Client: How does a binder cover a site where positively charged side chains, greasy ones and exposed backbone lie side by side? My target is Gar1, an archaeal protein of the H/ACA RNA-protein complex, and my binder is a nanobody.

The target sequence is: MQPLGEFIHISGTGTLIFRGKNYPPMSSNVITKTGIIIGKVADVIGPVSHPYFVIRPEIKLTERLVSEIKSSGLFILKDKRRSSVGRNES

The starting nanobody is: QVQLVEYGGGSVQAGGYLRLSCVASGSTSNIVETGWYRQAPGKERELVASILLGGNTKYADSVKGRFTISRDNAKNTVYLQMNSLKPEDTAVYYCAADEVGDDDDDYWGQGTQVTVSS

In silico complex, binder last:
């Protein structure tokens, strides 16, 4: 699973702000390194050359989760229903 | 590296049940998602069920209410309980695992045949 990018900040409204190169699909789920679903991509902001990804949490952000997010970042959960990665290619 | 081995395939009559096991070995610490896929002759491989390390599950609509995915972390094993089997469930079933990181490589088992006769 691809990383979302660099953790920047938690906003005053409780969203997580990331900076990265690869635009995640809108409304994509994001997970921790330990496979916990945090929430969804809610917005992409800033210049096209320097985008920021806004994540809306769907669970309580405990201090432990925030520490894990800061240390390991978040990852984009793939949509398995659309993916051809399910083929067994030798 | 990770090796995946499927167990529990076989032949059963419609309305029957089977339980598949996917045993992972090797460097398994970065696996965050494990799933079951199936491919019938002449069809595309499709997701059947997946489970995240955090416990969240996903099912194909065609198997909801009949199949259950579960994980035993101590055994590095993911199970697929298949109940109320139908002839259209006949396929080769594959276990696959996905790691977190910059590289998006998946690990695949060799597959196990499931045959459901009417």
């Amino acid at each position: 699973m691809q990383p979302l990018g660099e953790f920047i900040h938690i906003s005053g409204t409780g969203t997580l702000i990331f900076r990265g190169k690869n635009y995640p699909p809108m409304s994509s789920n994001v997970i921790t390194k330990t496979g916990i679903i945090i929430g969804k991509v809610a917005d992409v902001i800033g210049p096209v050359s320097h985008p920021y990804f806004v994540i809306r949490p769907e669970i309580k952000l405990t201090e432990r989760l925030v520490s894990e997010i800061k240390s390991s970042g978040l990852f984009i959960l793939k949509d398995k229903r659309r993916s051809s990665v399910g083929r067994n290619e030798s | 590296q990770v090796q995946l081995v499927e167990y529990g395939g076989g032949s059963v009559q419609a309305g029957g049940y089977l339980r598949l096991s996917c045993v992972a070995s090797g460097s398994t610490s970065n696996i965050v998602e494990t799933g079951w896929y199936r491919q019938a002759p002449g069809k595309e491989r499709e997701l059947v069920a997946s489970i995240l390390l955090g416990g969240n599950t996903k099912y194909a609509d065609s198997v909801k209410g009949r199949f259950t995915i579960s994980r035993d972390n101590a055994k590095n094993t993911v199970y697929l309980q298949m109940n109320s089997l139908k002839p259209e469930d006949t396929a080769v079933y594959y276990c696959a695992a996905d790691e977190v990181g910059d590289d998006d490589d998946d690990y695949w088992g060799q597959g196990t045949q499931v045959t459901v006769s009417s």

Consultant: Every structure and outcome here is a computed prediction, and nothing has been measured. Positions run sequentially along each chain, without antibody-specific numbering. Each trial changes the nanobody and is compared with the parent sequence, meaning the best design so far.

Client: What does N to S at position 56 do?

Consultant: It is predicted to impair binding severely. N56, in CDR2, rests against the target's I37, whereas the serine variant has no reliable placement on Gar1. The shorter side chain may cover I37 poorly.

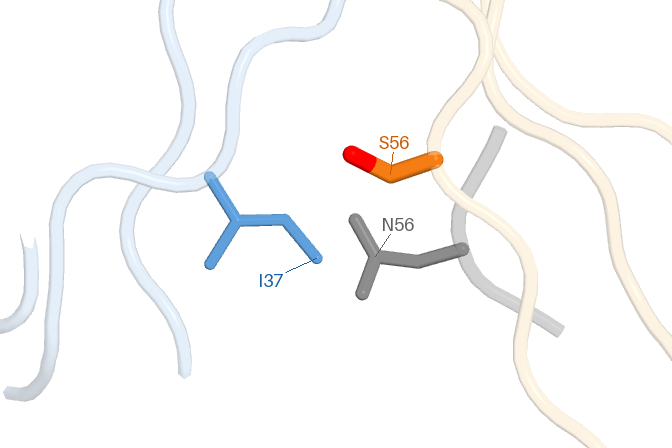
N to S at position 56 beside target I37, with the old side chain gray, the new one orange and target residues blue. Only one of the repeated predictions is pictured each time, with dashes for its possible hydrogen bonds; a bond that most other predictions lack is treated as absent in the text.

Client: And V to M at position 100?

Consultant: Predicted binding is greatly reduced. V100, in CDR3, nestles against the target's K33 and F75. With methionine the complex becomes uncertain, suggesting that a long, flexible chain cannot replace a compact, branched one here.

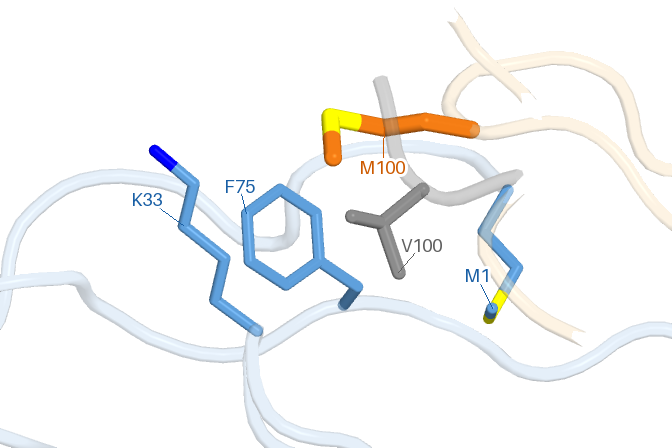
V to M at position 100, with target M1, K33 and F75.

Client: What about G to K at position 101?

Consultant: This is expected to hurt badly. The backbone of G101 hydrogen-bonds to that of the target's M1, and the lysine variant finds no convincing pose. Such a close approach may depend on glycine's small size or flexibility.

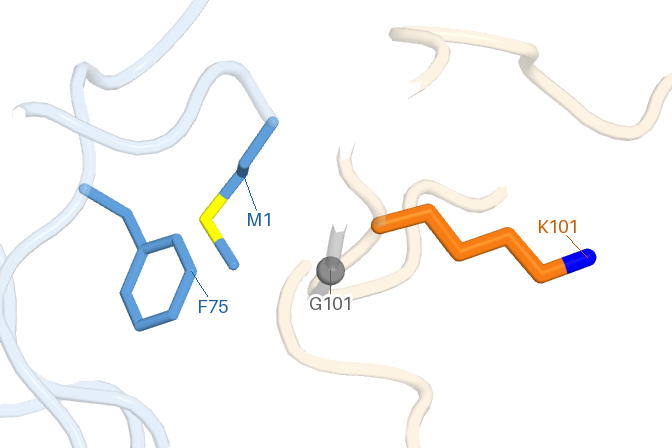
G to K at position 101, near target M1 and F75.

Client: How does D to V at position 106 fare?

Consultant: It is predicted to destabilize the complex substantially. D106, in CDR3, forms a salt bridge with the target's K78. Valine cannot do that, and no dependable arrangement emerges. Negative charge probably matters beside this basic patch.

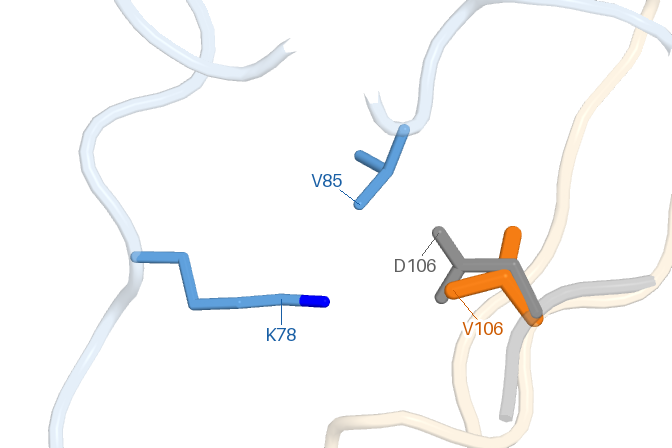
D to V at position 106, with the variant laid onto the earlier design's pose near target K78 and V85.

Client: Suppose we combine V to A at position 32 with E to S at position 33?

Consultant: The pair is predicted to diminish binding sharply. In CDR1, V32 touches the target's M1 and I31, while E33 touches M1 and pairs with K80. Both swaps shorten a side chain and one removes a charge, but the variant cannot be placed reliably and the blame cannot be divided.

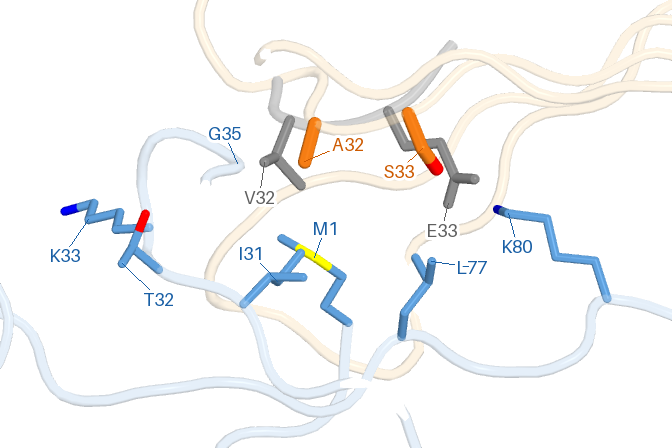
V to A at position 32 and E to S at position 33, with target residues including M1, I31 and K80.

Client: What happens with L to F at position 52?

Consultant: Predicted binding is reduced by a wide margin. L52, in CDR2, lies against the target's I37. Phenylalanine is also hydrophobic, yet yields no trustworthy pose, so shape appears to matter as well as greasiness.

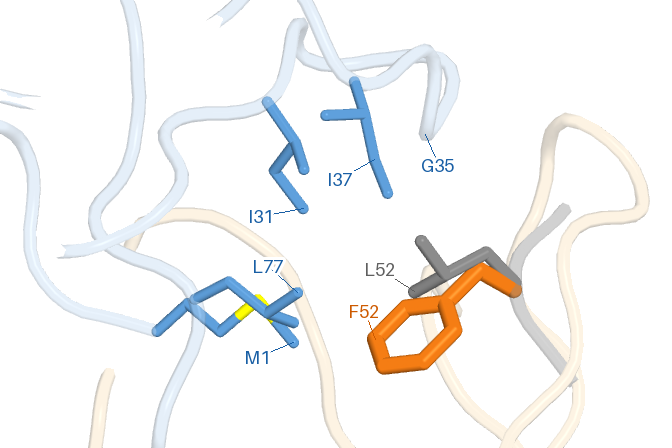
L to F at position 52, with the variant laid onto the earlier design's pose near target I31, I37 and L77.

Client: And next door, L to K at position 53?

Consultant: Predicted binding is essentially unchanged. Both side chains lean on the target's T34, and lysine's hydrocarbon stem plausibly stands in for leucine. The swap is not carried forward.

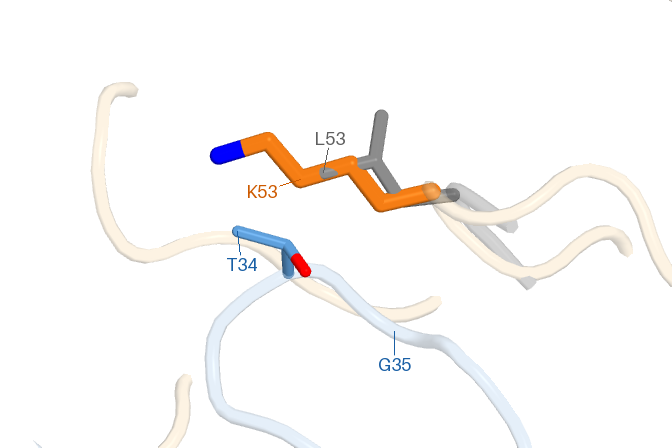
L to K at position 53, beside target T34 and G35.

Client: What of G to E at position 101?

Consultant: It is predicted to impair binding greatly. As with lysine, the pose is too uncertain to show whether the backbone bond to the target's M1 survives. Opposite charges faring alike points toward a problem of space or backbone shape.

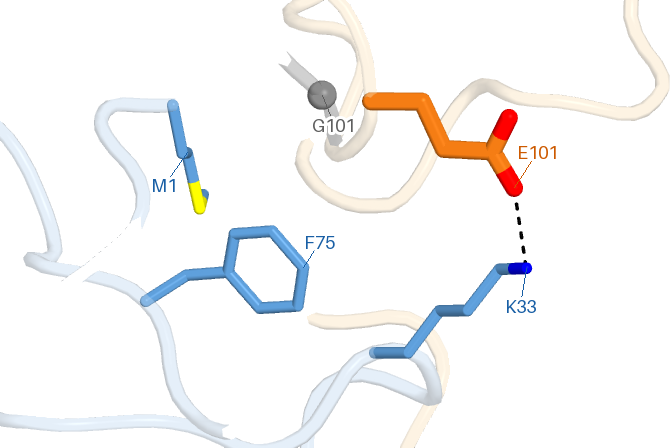
G to E at position 101, near target M1, K33 and F75.

Client: How about V to W at position 100?

Consultant: That is expected to hurt a great deal. Valine's fit against the target's K33 and F75 gives way to an unresolved complex. Together with methionine, tryptophan suggests there is little room for anything larger.

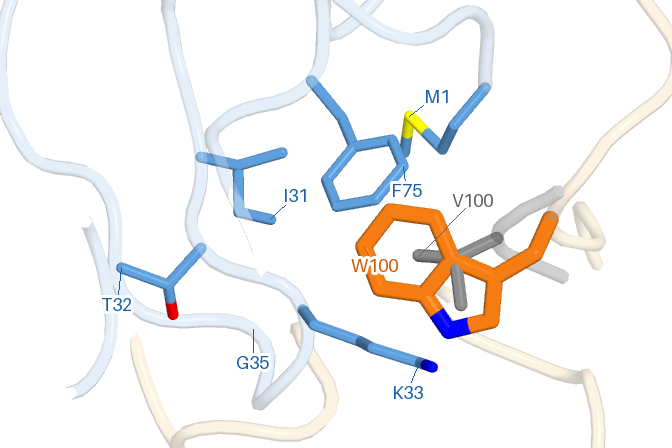
V to W at position 100, with target residues including M1, K33 and F75.

Client: What does V to N at position 32 do by itself?

Consultant: It is predicted to diminish binding. Valine offers a nonpolar surface to the target's M1 and I31, which a polar amide probably suits less well. The variant has no secure pose to confirm this, and the starting design remains the parent sequence.

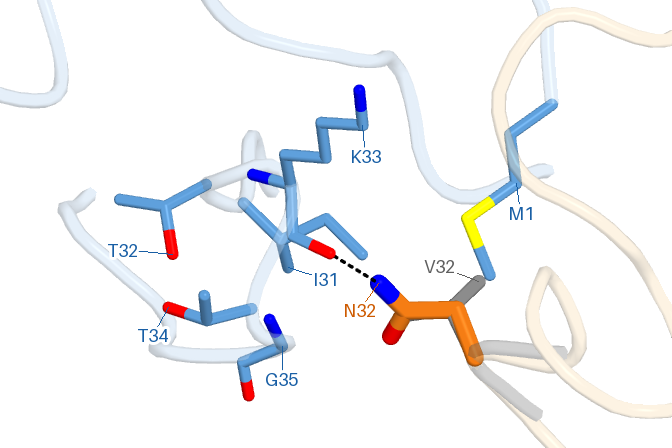
V to N at position 32, with target residues including M1 and I31.

Client: And K to E at position 58?

Consultant: This is predicted to improve binding. K58, in CDR2, forms a salt bridge with the target's D79 but presses against the like-charged R81. Glutamate reverses the arrangement, pairing with R81 while sitting near D79. R81 appears to be the more important partner, perhaps because both side chains lie directly against it. E58 enters the parent sequence.

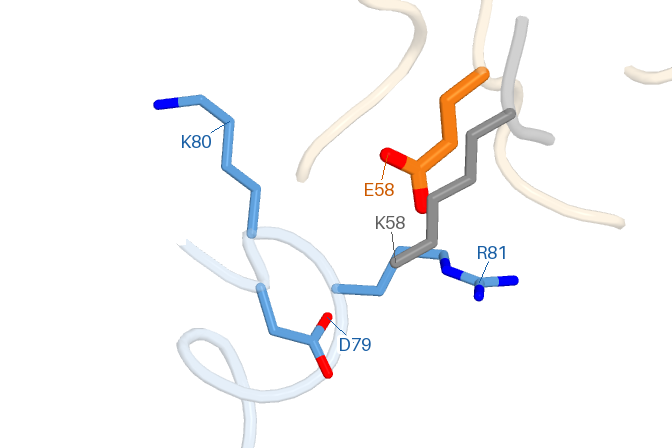
K to E at position 58, with target D79, K80 and R81.

Client: What about D to E at position 106?

Consultant: Predicted binding is about the same. The salt bridge to the target's K78 dwindles to a glancing contact, and the binder's D98 loses its hydrogen bond and packing with M1. The contacts don't explain why this costs so little, though the negative charge remains, unlike with valine. The parent sequence keeps D106.

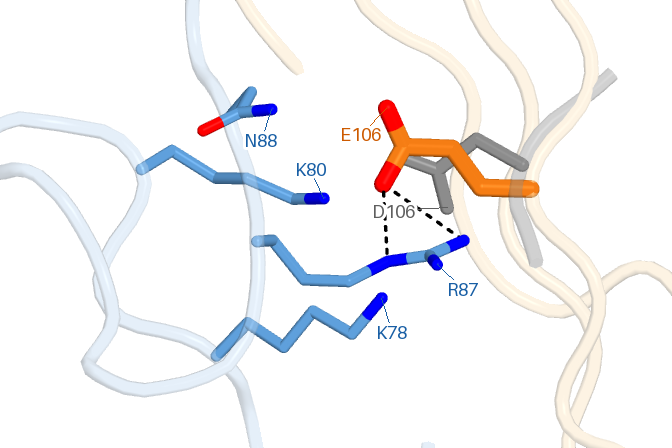
D to E at position 106, with target K78, K80, R87 and N88.

Client: How does D to Q at position 104 compare?

Consultant: It leaves predicted binding effectively unchanged. In the current parent sequence, D104 of CDR3 meets the target's K78 through packing, a salt bridge and a backbone hydrogen bond. Glutamine gives these up and only grazes M1, so they may contribute less than their appearance suggests.

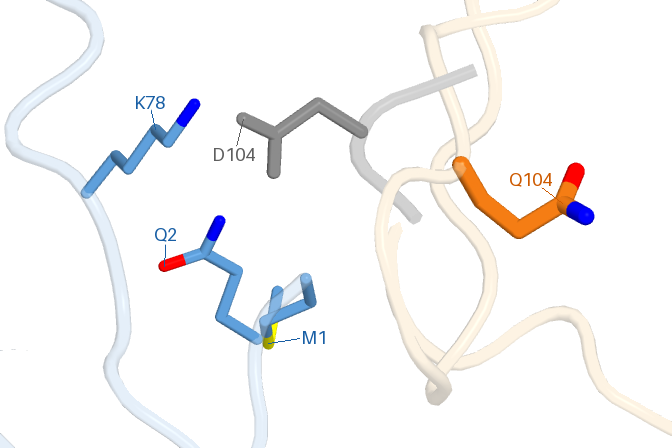
D to Q at position 104, near target M1, Q2 and K78.

Client: And D to N at position 104?

Consultant: Again, predicted binding holds steady. Asparagine keeps aspartate's size without its charge and merely brushes the target's K78. The charge here seems dispensable, but neither amide is adopted.

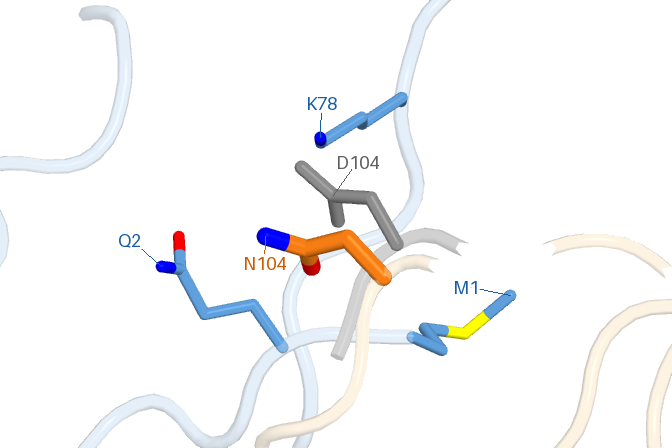
D to N at position 104, near target M1, Q2 and K78.

Client: What if E to L at position 33 comes with D to E at position 102?

Consultant: Together they are predicted to boost binding. L33 gives up the salt bridge to the target's K80 but still lies against K80 and M1, where leucine can meet their nonpolar parts. In CDR3, D102 hardly reaches the target, while the longer E102 touches P3 and makes a backbone hydrogen bond with Q2. The binder's framework L47 also gains contact with R81, although D98 loses its links to M1 and K78. Neither swap can be credited alone, and both join the parent sequence.

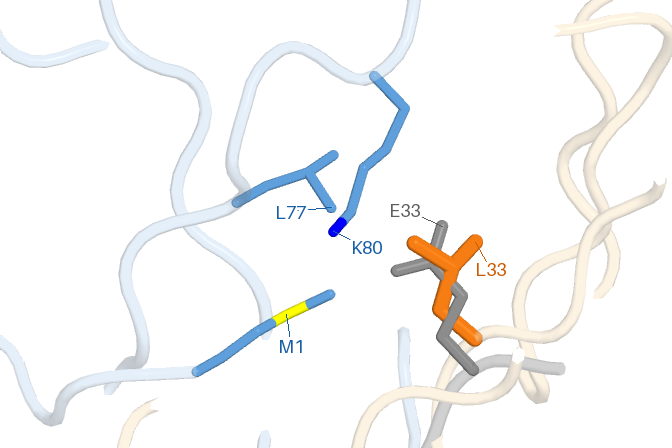
E to L at position 33, with target M1, L77 and K80.

Client: What about G to Q at position 54 with D to A at position 104?

Consultant: The combination is expected to hurt. G54, in CDR2, bonds backbone to backbone with the target's T34 and G35. Glutamine instead hydrogen-bonds to the T34 backbone and leans on G35 and I36, while the binder's L52 loses I31. Alanine at 104 drops the K78 salt bridge and a backbone hydrogen bond with R87. Earlier tolerance at 104 makes position 54 the likelier cause, though neither swap is isolated.

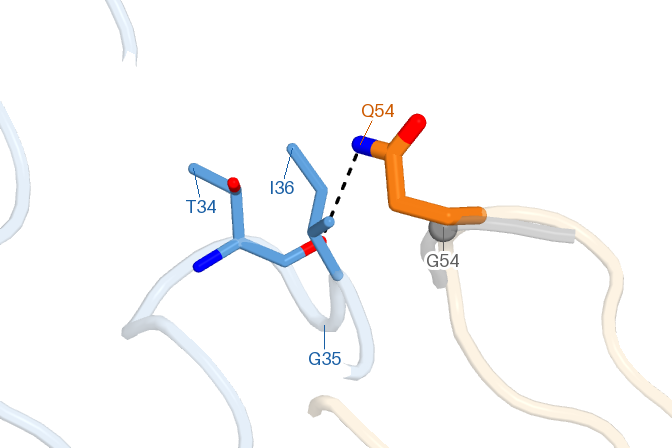
G to Q at position 54, with target T34, G35 and I36.

Client: How does D to E at position 106 fare in the current parent sequence?

Consultant: Here it is predicted to stabilize the complex. D106 now pairs with the target's R87, and glutamate switches to K80. The binder's D98 regains M1, E102 forms a salt bridge with K21 and D104 meets Q2, although V32 loses M1. Possibly E106 takes over the K80 pairing that E33 once supplied, which would explain why the same swap made no difference before. It is carried forward.

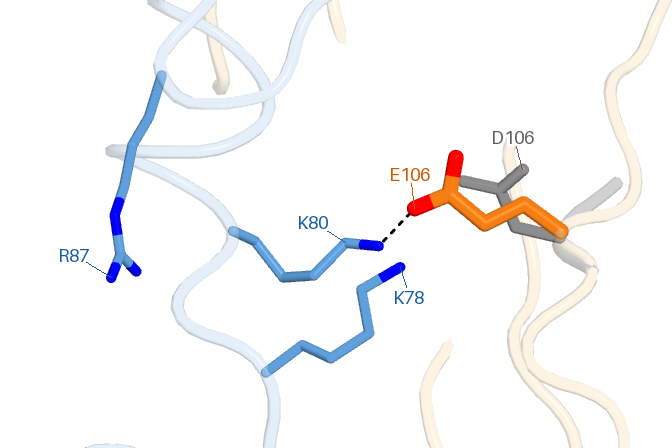
D to E at position 106, with target K78, K80 and R87.

Client: And L to F at position 53 plus G to Y at position 54?

Consultant: They are predicted to impair binding heavily. F53 scarcely reaches the target's T34, on which leucine rests. Y54 lies against T34 and keeps that backbone bond, but loses the one to G35. A new contact between the binder's V100 and target K33 does not compensate. The rings may distort this turn, though their separate effects are unknown.

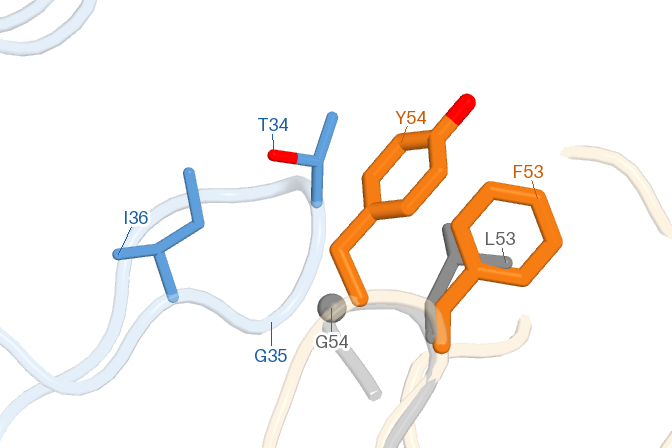
L to F at position 53 and G to Y at position 54, with target T34, G35 and I36.

Client: What does L to I at position 52 do?

Consultant: Predicted binding is drastically reduced. Leucine now spans the target's I31, I37 and L77, whereas isoleucine trades I31 for G35. The binder's G54 loses its backbone bond to T34, and L33 and D98 lose M1, though V32 regains it. Moving the branch closer to the backbone seems to disturb the wider interface. As with phenylalanine, hydrophobicity alone appears insufficient.

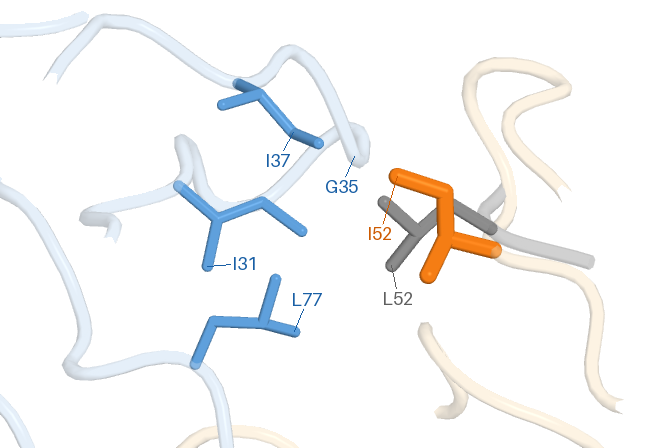
L to I at position 52, with target I31, G35, I37 and L77.

Client: Which design comes out best overall?

Consultant: The one with E to L at position 33, K to E at position 58, and D to E at positions 102 and 106. Its predicted binding is greatly improved over the start, although the modelled interface is only moderately certain.

Its sequence is: QVQLVEYGGGSVQAGGYLRLSCVASGSTSNIVLTGWYRQAPGKERELVASILLGGNTEYADSVKGRFTISRDNAKNTVYLQMNSLKPEDTAVYYCAADEVGEDDDEYWGQGTQVTVSS

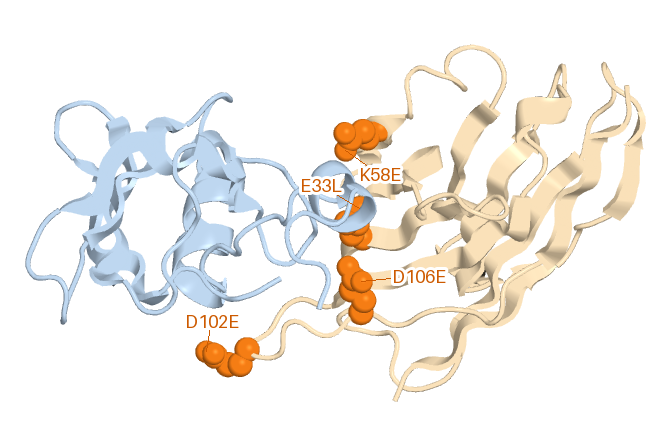
The whole final complex, with the target pale blue, the binder pale orange and side chains that differ from the start as orange spheres.

Client: So what does this target want from a binder?

Consultant: The predictions favor closely fitted nonpolar side chains. That means the binder's V32 against target I31, L52 across I31, I37 and L77, and V100 against M1 and F75, with N56 also covering I37. They favor glycine at 101 and probably at 54, where the binder's backbone meets that of target M1, T34 and G35.

They also favor acids facing the target's basic residues, with E58 at R81 and E106 at K80. L33 against M1 and K80, and E102 near P3 and K21, are supported only as a pair. Positions 53 and 104 look more forgiving, accepting lysine and neutral amides respectively.

The changes to avoid, on these predictions, are enlarging 100 or 101, reshaping L52, shortening N56, making 32 polar, putting valine in place of the acid at 106 and crowding 53 and 54 with aromatic rings.